Researcher: The target is a polymerase nucleotidyl transferase domain-containing protein from Clostridiaceae.

Target sequence: MKLLNDLKLNKIDNLISLAVFGSYGTKYWREGNSDIDILVLIIKRYDIMDEINLEEIILPILKKFFNYENIHLTFLNMSDYDNRLAKQYLDSKNKLIIDEFKEIDFRLYVNKYLRENEWLIRKTREDSKLLEDINGSRL

Starting nanobody, numbered sequentially along the chain: EVQLVESGGGLVQPGGSLTLSCAASGFTFSTYDMAWYRQAPGKKRELVAFIETDGKPSYMDSVKGRFTISRDNAKNSVYLQMNSLRAEDTAVYYCAAFNRPRRTKSWGQGTLVTVSS

Backbone model:
Amino acid sequence: MKLLNDLKLNKIDNLISLAVFGSYGTKYWREGNSDIDILVLIIKRYDIMDEINLEEIILPILKKFFNYENIHLTFLNMSDYDNRLAKQYLDSKNKLIIDEFKEIDFRLYVNKYLRENEWLIRKTREDSKLLEDINGSRL
Amino acid sequence: EVQLVESGGGLVQPGGSLTLSCAASGFTFSTYDMAWYRQAPGKKRELVAFIETDGKPSYMDSVKGRFTISRDNAKNSVYLQMNSLRAEDTAVYYCAAFNRPRRTKSWGQGTLVTVSS
């Protein structure tokens, strides 16, 4: 398993951090069949042109680093602190942090959102656990 | 085999107009996002305009309001209407096709646009 913190990557405008999420590094990841899923945290999204331009810079670097072709990039920006994937970003243990101040700010925004919406998040977790019990999906 | 053939380049005066065309073959055109890139001498290739399968366009800031990308799925063609041309628009223009599932690009051979007095 490759760790993003070992990647030497120069400062790139608009790029805050990279984080592995999904199955890579778990027992569910299958070489050759599975993608390596990467969250790309950016300062601001203007349009699809910004994502394509950034992807063209970083994707070749990541393919060489992982020695793997099937890499999937998912973009988040500073305003996406309430996005479902923001918690997966927070929970990721395989990150490369490029803009430390912005990354700290993003994590603070996500944590504030989670605290302020604790009841809704708890309710959602309880409903999901109930659904798992009904479907027999117990671990 | 994916094939992209650009045409319509040439010499034009500042403030003039040109229409670039890209004829596509060897793939299901309607399922590919399409783009125009350009490369000036000694400079890196840059994305100029992008058009999604449903016809939604996007542009680099310096060409907004001057360039229009369009597609005709019945003719397997993508177009770039360039108005109010400037010297800095001088470049080789490349048509590109984006394979959504594989996240890969195919390229044409390019067409030269020269904007000069």
């Amino acid at each position: 398993m490759k760790l993003l913190n070992d990647l030497k990557l120069n400062k790139i405008d608009n790029l805050i951090s990279l984080a592995v999420f999904g199955s890579y590094g778990t027992k569910y990841w299958r070489e050759g069949n599975s993608d390596i899923d990467i969250l790309v945290l950016i300062i601001k999204r203007y349009d699809i042109m910004d994502e394509i331009n950034l992807e063209e810079i970083i994707l070749p670097i990541l393919k060489k680093f992982f020695n793997y072709e099937n890499i999937h990039l998912t973009f988040l920006n500073m305003s996406d602190y309430d996005n479902r994937l923001a918690k997966q970003y927070l929970d990721s243990k395989n990150k490369l942090i490029i803009d430390e101040f912005k990354e700290i700010d993003f994590r603070l925004y996500v944590n504030k959102y989670l605290r302020e919406n604790e009841w809704l998040i708890r309710k959602t977790r309880e409903d999901s656990k109930l659904l798992e019990d009904i479907n027999g999906s117990r671990l | 085999e994916v094939q992209l053939v650009e045409s319509g380049g040439g010499l034009v005066q500042p403030g003039g107009s040109l229409t670039l065309s890209c004829a596509a073959s060897g793939f299901t055109f309607s399922t590919y996002d399409m783009a125009w890139y350009r490369q000036a001498p000694g400079k890196k290739r840059e994305l100029v305009a992008f058009i999604e399968t449903d016809g939604k366009p996007s542009y680099m800031d310096s060409v907004k309001g001057r360039f229009t990308i369009s597609r005709d799925n019945a003719k397997n063609s993508v177009y770039l209407q360039m108005n109010s041309l400037r010297a800095e628009d001088t470049a080789v223009y490349y048509c590109a096709a984006f394979n959504r599932p594989r996240r890969t690009k195919s390229w044409g051979q390019g067409t030269l646009v020269t904007v000069s007095s």

Modeller: All structures and binding changes here are computed predictions for each variant, not measurements.

Researcher: The first step is K105→W in CDR3. The lysine lies against target E56 and forms a salt bridge with it. What does tryptophan do?

Modeller: It is predicted to weaken binding greatly, and the variant has no reliable placement on the target. Losing the charge pair is a plausible cause, though the added bulk may matter too.

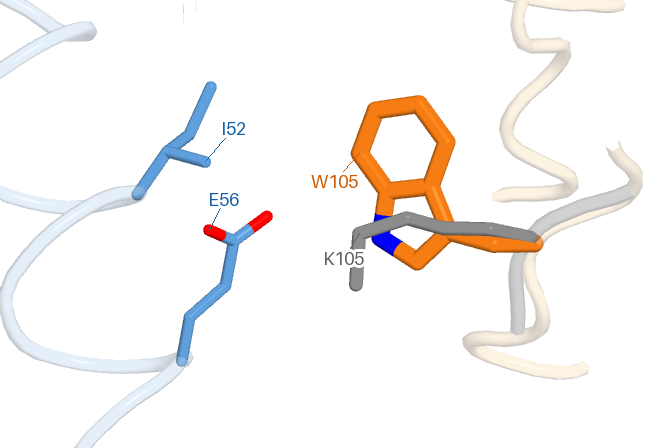
K105→W is overlaid on the parent pose near target I52 and E56, with the old side chain gray, the new one orange and target residues blue. Only one of the repeated predictions is pictured each time, with dashes for its possible hydrogen bonds; the discussion ignores those that don't recur across predictions.

Researcher: What about S58→Y in CDR2, where serine rests against target M49?

Modeller: The modelled interaction gets much weaker, with no trustworthy arrangement of the two chains. There may be too little room beside M49 for an aromatic ring.

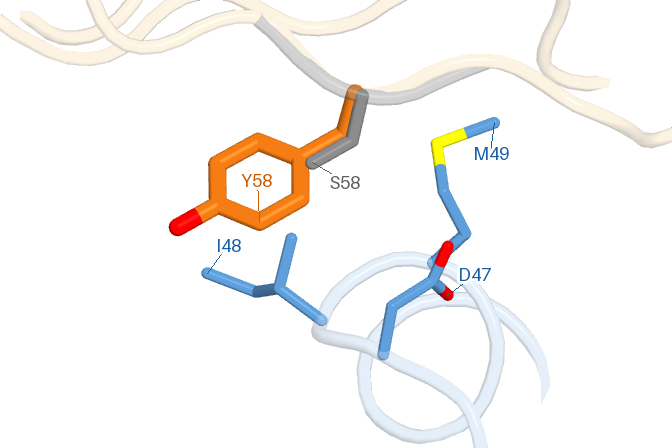
S58→Y is laid onto the parent pose beside target D47, I48 and M49.

Researcher: Also in CDR2, F50 contacts target I48 and I52. How does F50→V fare?

Modeller: Predicted binding is improved, and this becomes the parent sequence. Valine touches both isoleucines and also M49, all hydrophobic helix residues. Binder E52 now meets target I48, and binder S58 hydrogen-bonds to target D47, although binder K56 comes near the similarly charged target R45. The swap may let CDR2 settle differently against the helix.

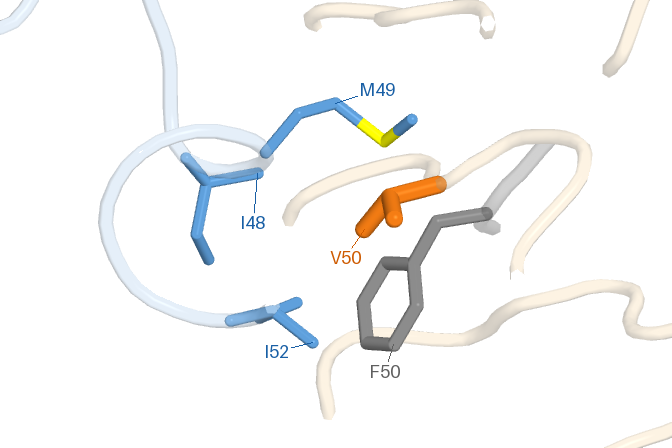
F50→V is shown with target I48, M49 and I52.

Researcher: With V50 in place, S58 has that hydrogen bond and touches target D47 and M49. What happens with S58→E?

Modeller: The swap is predicted to destabilize the complex severely, leaving its geometry uncertain. Glutamate is longer than serine and would put a negative charge beside D47, so crowding and repulsion could both contribute.

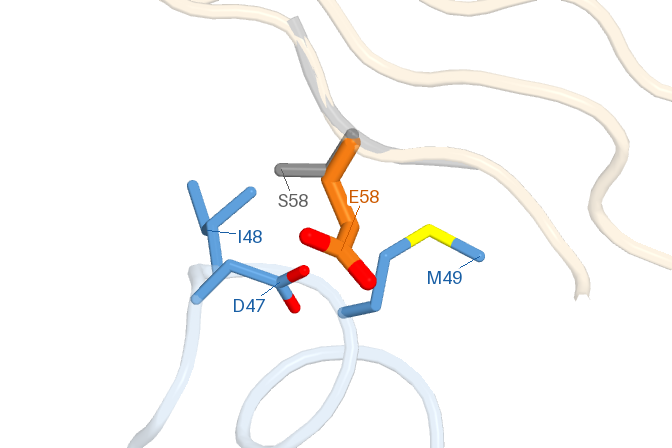
S58→E is superimposed on the parent pose near target D47, I48 and M49.

Researcher: R100 in CDR3 only grazes target I48. What comes of R100→Y?

Modeller: Predicted binding is sharply reduced, and no dependable pose emerges. The arginine's slight contact doesn't explain so large a loss.

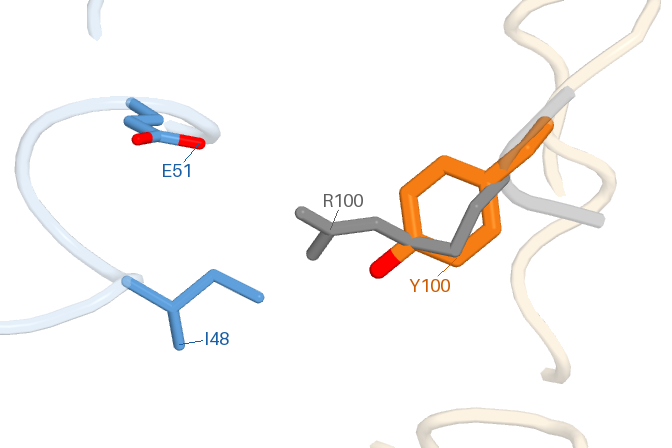
R100→Y is placed on the parent pose with target I48 and E51.

Researcher: Binder V50 sits against target I48, M49 and I52. How does V50→Y compare?

Modeller: Predicted binding is essentially unchanged, so the parent sequence keeps valine. Tyrosine touches the isoleucines but not M49, and the contacts gained by binder E52 and S58 disappear. In exchange, binder K56 no longer lies near target R45, binder R103 hydrogen-bonds to target H72, and binder K105 leans on target E56. These changes may cancel out. Since a ring is tolerated, small size alone cannot explain valine's advantage over phenylalanine.

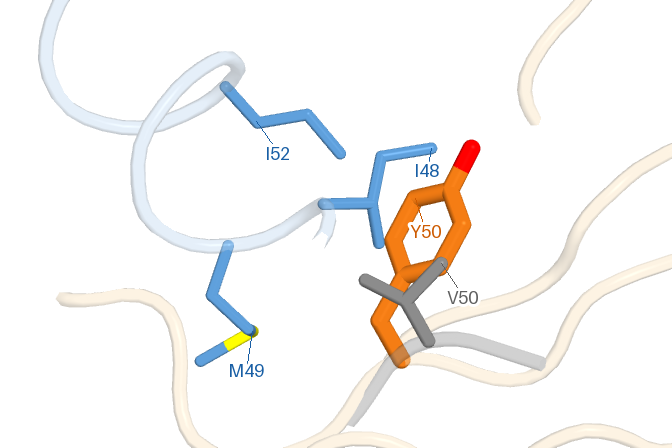
V50→Y appears beside target I48, M49 and I52.

Researcher: What does S58→Y do in the V50 parent sequence, where serine touches target M49 and hydrogen-bonds to D47?

Modeller: It is predicted to impair binding heavily, and the nanobody cannot be placed with confidence. Tyrosine fares poorly whether or not its parent has the D47 bond, which suggests that bulk is the problem.

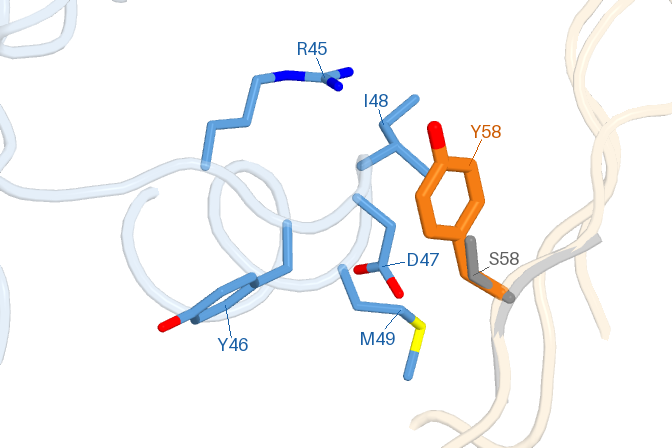
S58→Y is overlaid on the parent pose along target R45 through M49.

Researcher: The next step is E52→Y/K105→R. Binder E52 touches target I48, and binder K105 pairs with target E56. What is the result?

Modeller: The modelled interaction gets far weaker, with no pose firm enough to read contacts from. Arginine keeps the positive charge, so tyrosine is the likelier cause, but this step cannot separate them.

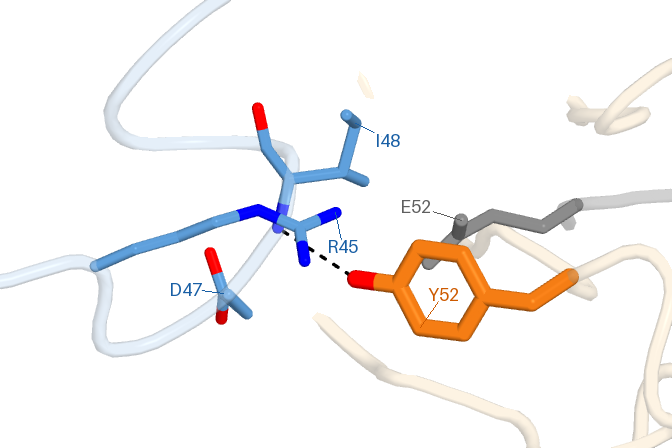
E52→Y is shown with target R45, D47 and I48.

Researcher: And R100→F, replacing the arginine that brushes target I48?

Modeller: That is predicted to weaken binding substantially, and the binding geometry is unresolved. Both aromatic swaps here do badly, so arginine's charge or flexibility may matter in a way the parent's contacts don't reveal.

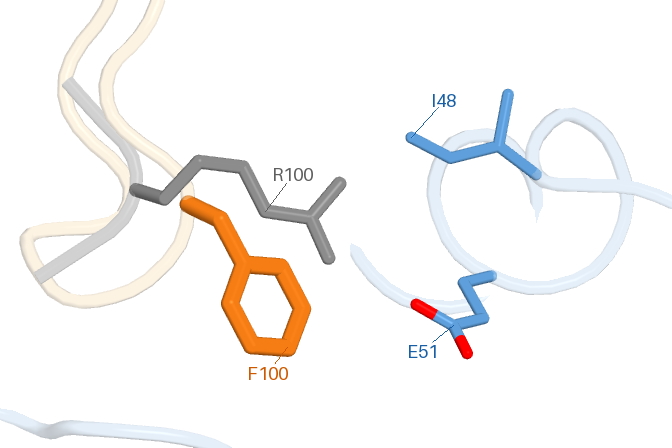
R100→F is laid onto the parent pose near target I48 and E51.

Researcher: P101 in CDR3 hydrogen-bonds through its backbone to target H72. What does P101→S change?

Modeller: Predicted binding stays about level, and proline is retained. Serine makes only glancing contact with H72, suggesting that neither the proline ring nor that bond is essential.

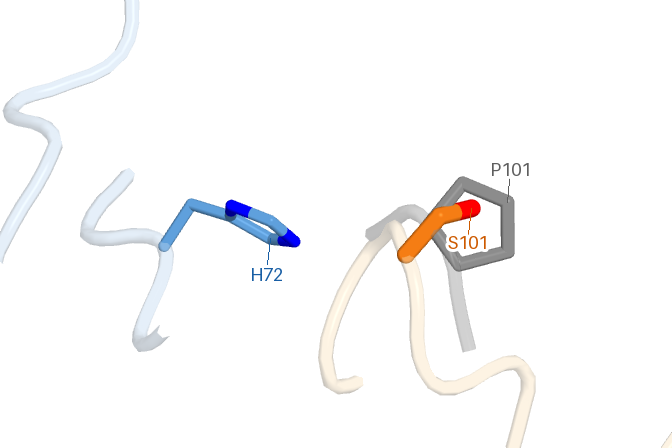
P101→S appears next to target H72.

Researcher: Consider V50→L/S58→R. Valine contacts target I48, M49 and I52, while serine touches M49 and bonds to D47. How does the pair do?

Modeller: It is predicted to destabilize the complex greatly, and no credible docking remains. Arginine would fit the pattern of larger residues faring poorly at binder position 58, but leucine's share is unknown.

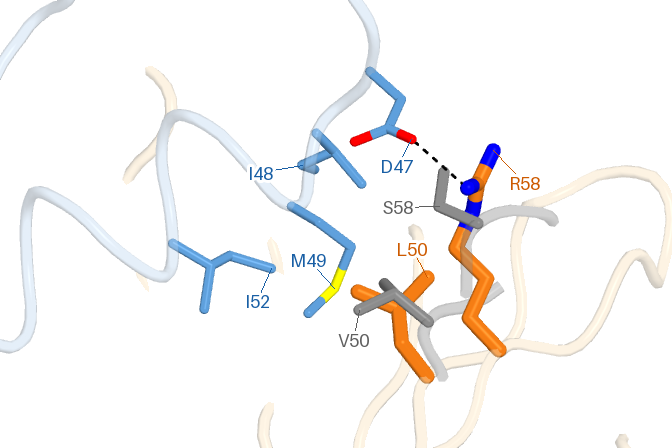
V50→L/S58→R is shown with target D47, I48, M49 and I52.

Researcher: What about V50→W/R103→I? Valine covers that same hydrophobic patch, and R103 in CDR3 lies against target E55, forming a salt bridge.

Modeller: Predicted binding falls steeply, with no reliable structure for the complex. Tryptophan may be too large, or isoleucine may offer nothing in place of the salt bridge. Neither swap is isolated here.

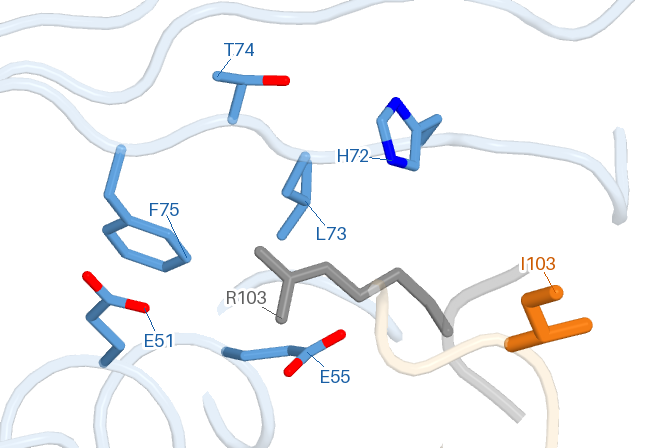
R103→I is superimposed on the parent pose near target E51, E55 and H72 through F75.

Researcher: How does E52→Y fare alone, replacing the binder glutamate that touches target I48?

Modeller: By itself it is predicted to impair binding severely, leaving the placement uncertain. It could therefore account for the loss with E52→Y/K105→R, though the effect of K105→R remains unknown. A ring may crowd the helix, or an acid may better suit the nearby target R45.

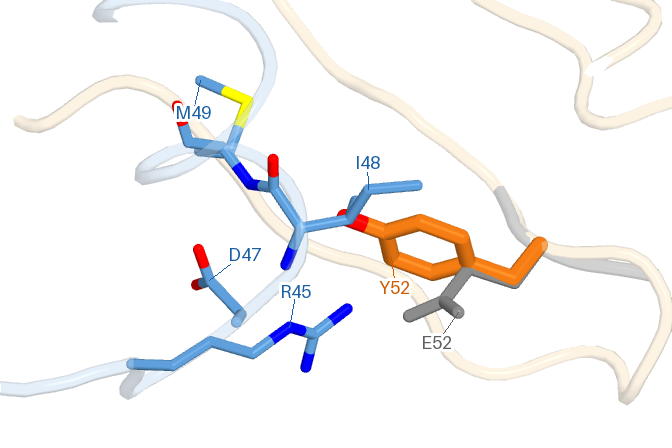
E52→Y is overlaid on the parent pose beside target R45, D47, I48 and M49.

Researcher: What follows from P101→Q, at the proline whose backbone bonds to target H72?

Modeller: The modelled interaction is about as strong as before, and the parent sequence stays. Like serine, glutamine only skims H72, so this side chain probably contributes little.

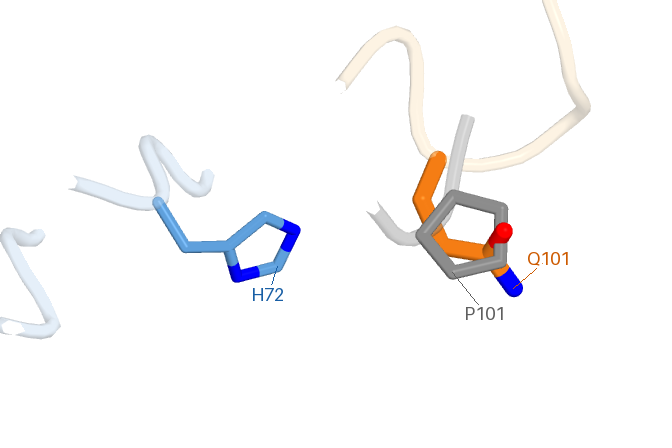
P101→Q is shown beside target H72.

Researcher: In Y59→R/R103→F, the CDR2 tyrosine has only a faint contact with target M49, and the arginine makes the salt bridge to target E55. What happens?

Modeller: Together they are predicted to strengthen binding greatly, and both enter the parent sequence. R59 has no consistent target contact. F103 nestles among target I48, E51, I52, E55 and F75, and its backbone hydrogen-bonds to that of target L73. Binder D33 and E52 gain salt bridges to target R45, and D33 also touches I48. Binder K56 is no longer close to R45, while binder Y37 loses its hydrogen bond and packing with target E56.

The ring probably fills a largely hydrophobic site between helix and strand, outweighing the lost salt bridge. Still, neither swap appears alone, so the gain belongs to the pair.

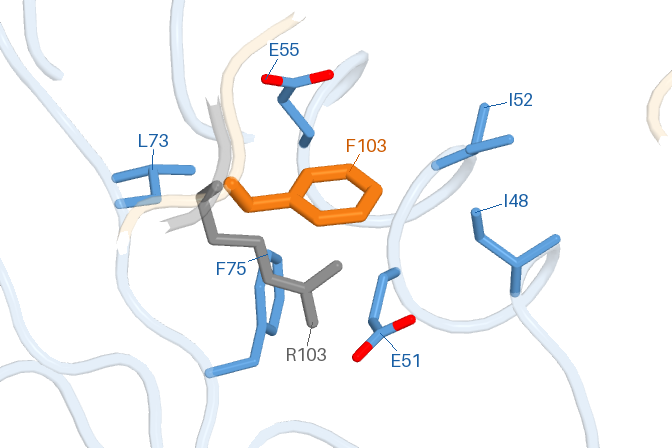
R103→F is shown among target I48, E51, I52, E55, L73 and F75, with the previous binder laid onto the new pose.

Researcher: Which design is best overall?

Modeller: The one carrying F50→V/Y59→R/R103→F. Its predicted binding is much stronger than the starting nanobody's, and its interface is modelled with confidence.

Final sequence: EVQLVESGGGLVQPGGSLTLSCAASGFTFSTYDMAWYRQAPGKKRELVAVIETDGKPSRMDSVKGRFTISRDNAKNSVYLQMNSLRAEDTAVYYCAAFNRPRFTKSWGQGTLVTVSS

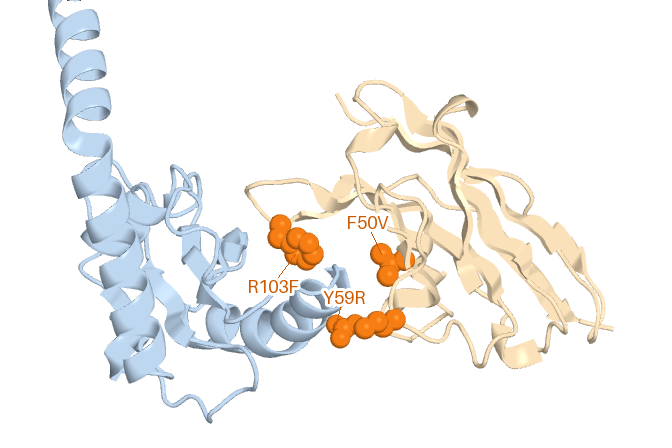
The whole final complex shows the target in pale blue and the binder in pale orange, with side chains changed from the start as orange spheres.

Researcher: What does this target want from a binder?

Modeller: The predictions favor hydrophobic cover for target I48, M49 and I52, supplied by binder L47, V50, F98 and F103. Valine and tyrosine do comparably at position 50. Phenylalanine at 103, introduced alongside R59, also reaches the strand at target L73 and F75.

Around that core, they favor complementary charges. Binder D33 and E52 pair with target R45, binder R100 with target E51, binder R102 with target D35 and D37, and binder K105 with target E55. The roles of D33 and R102, like those of L47 and F98, rest on modelled contacts alone.

They also favor keeping the small serine at binder position 58, whereas 101 tolerates serine or glutamine. The swaps to avoid are larger residues at 58 and aromatic rings in place of the binder's charged E52, R100 or K105.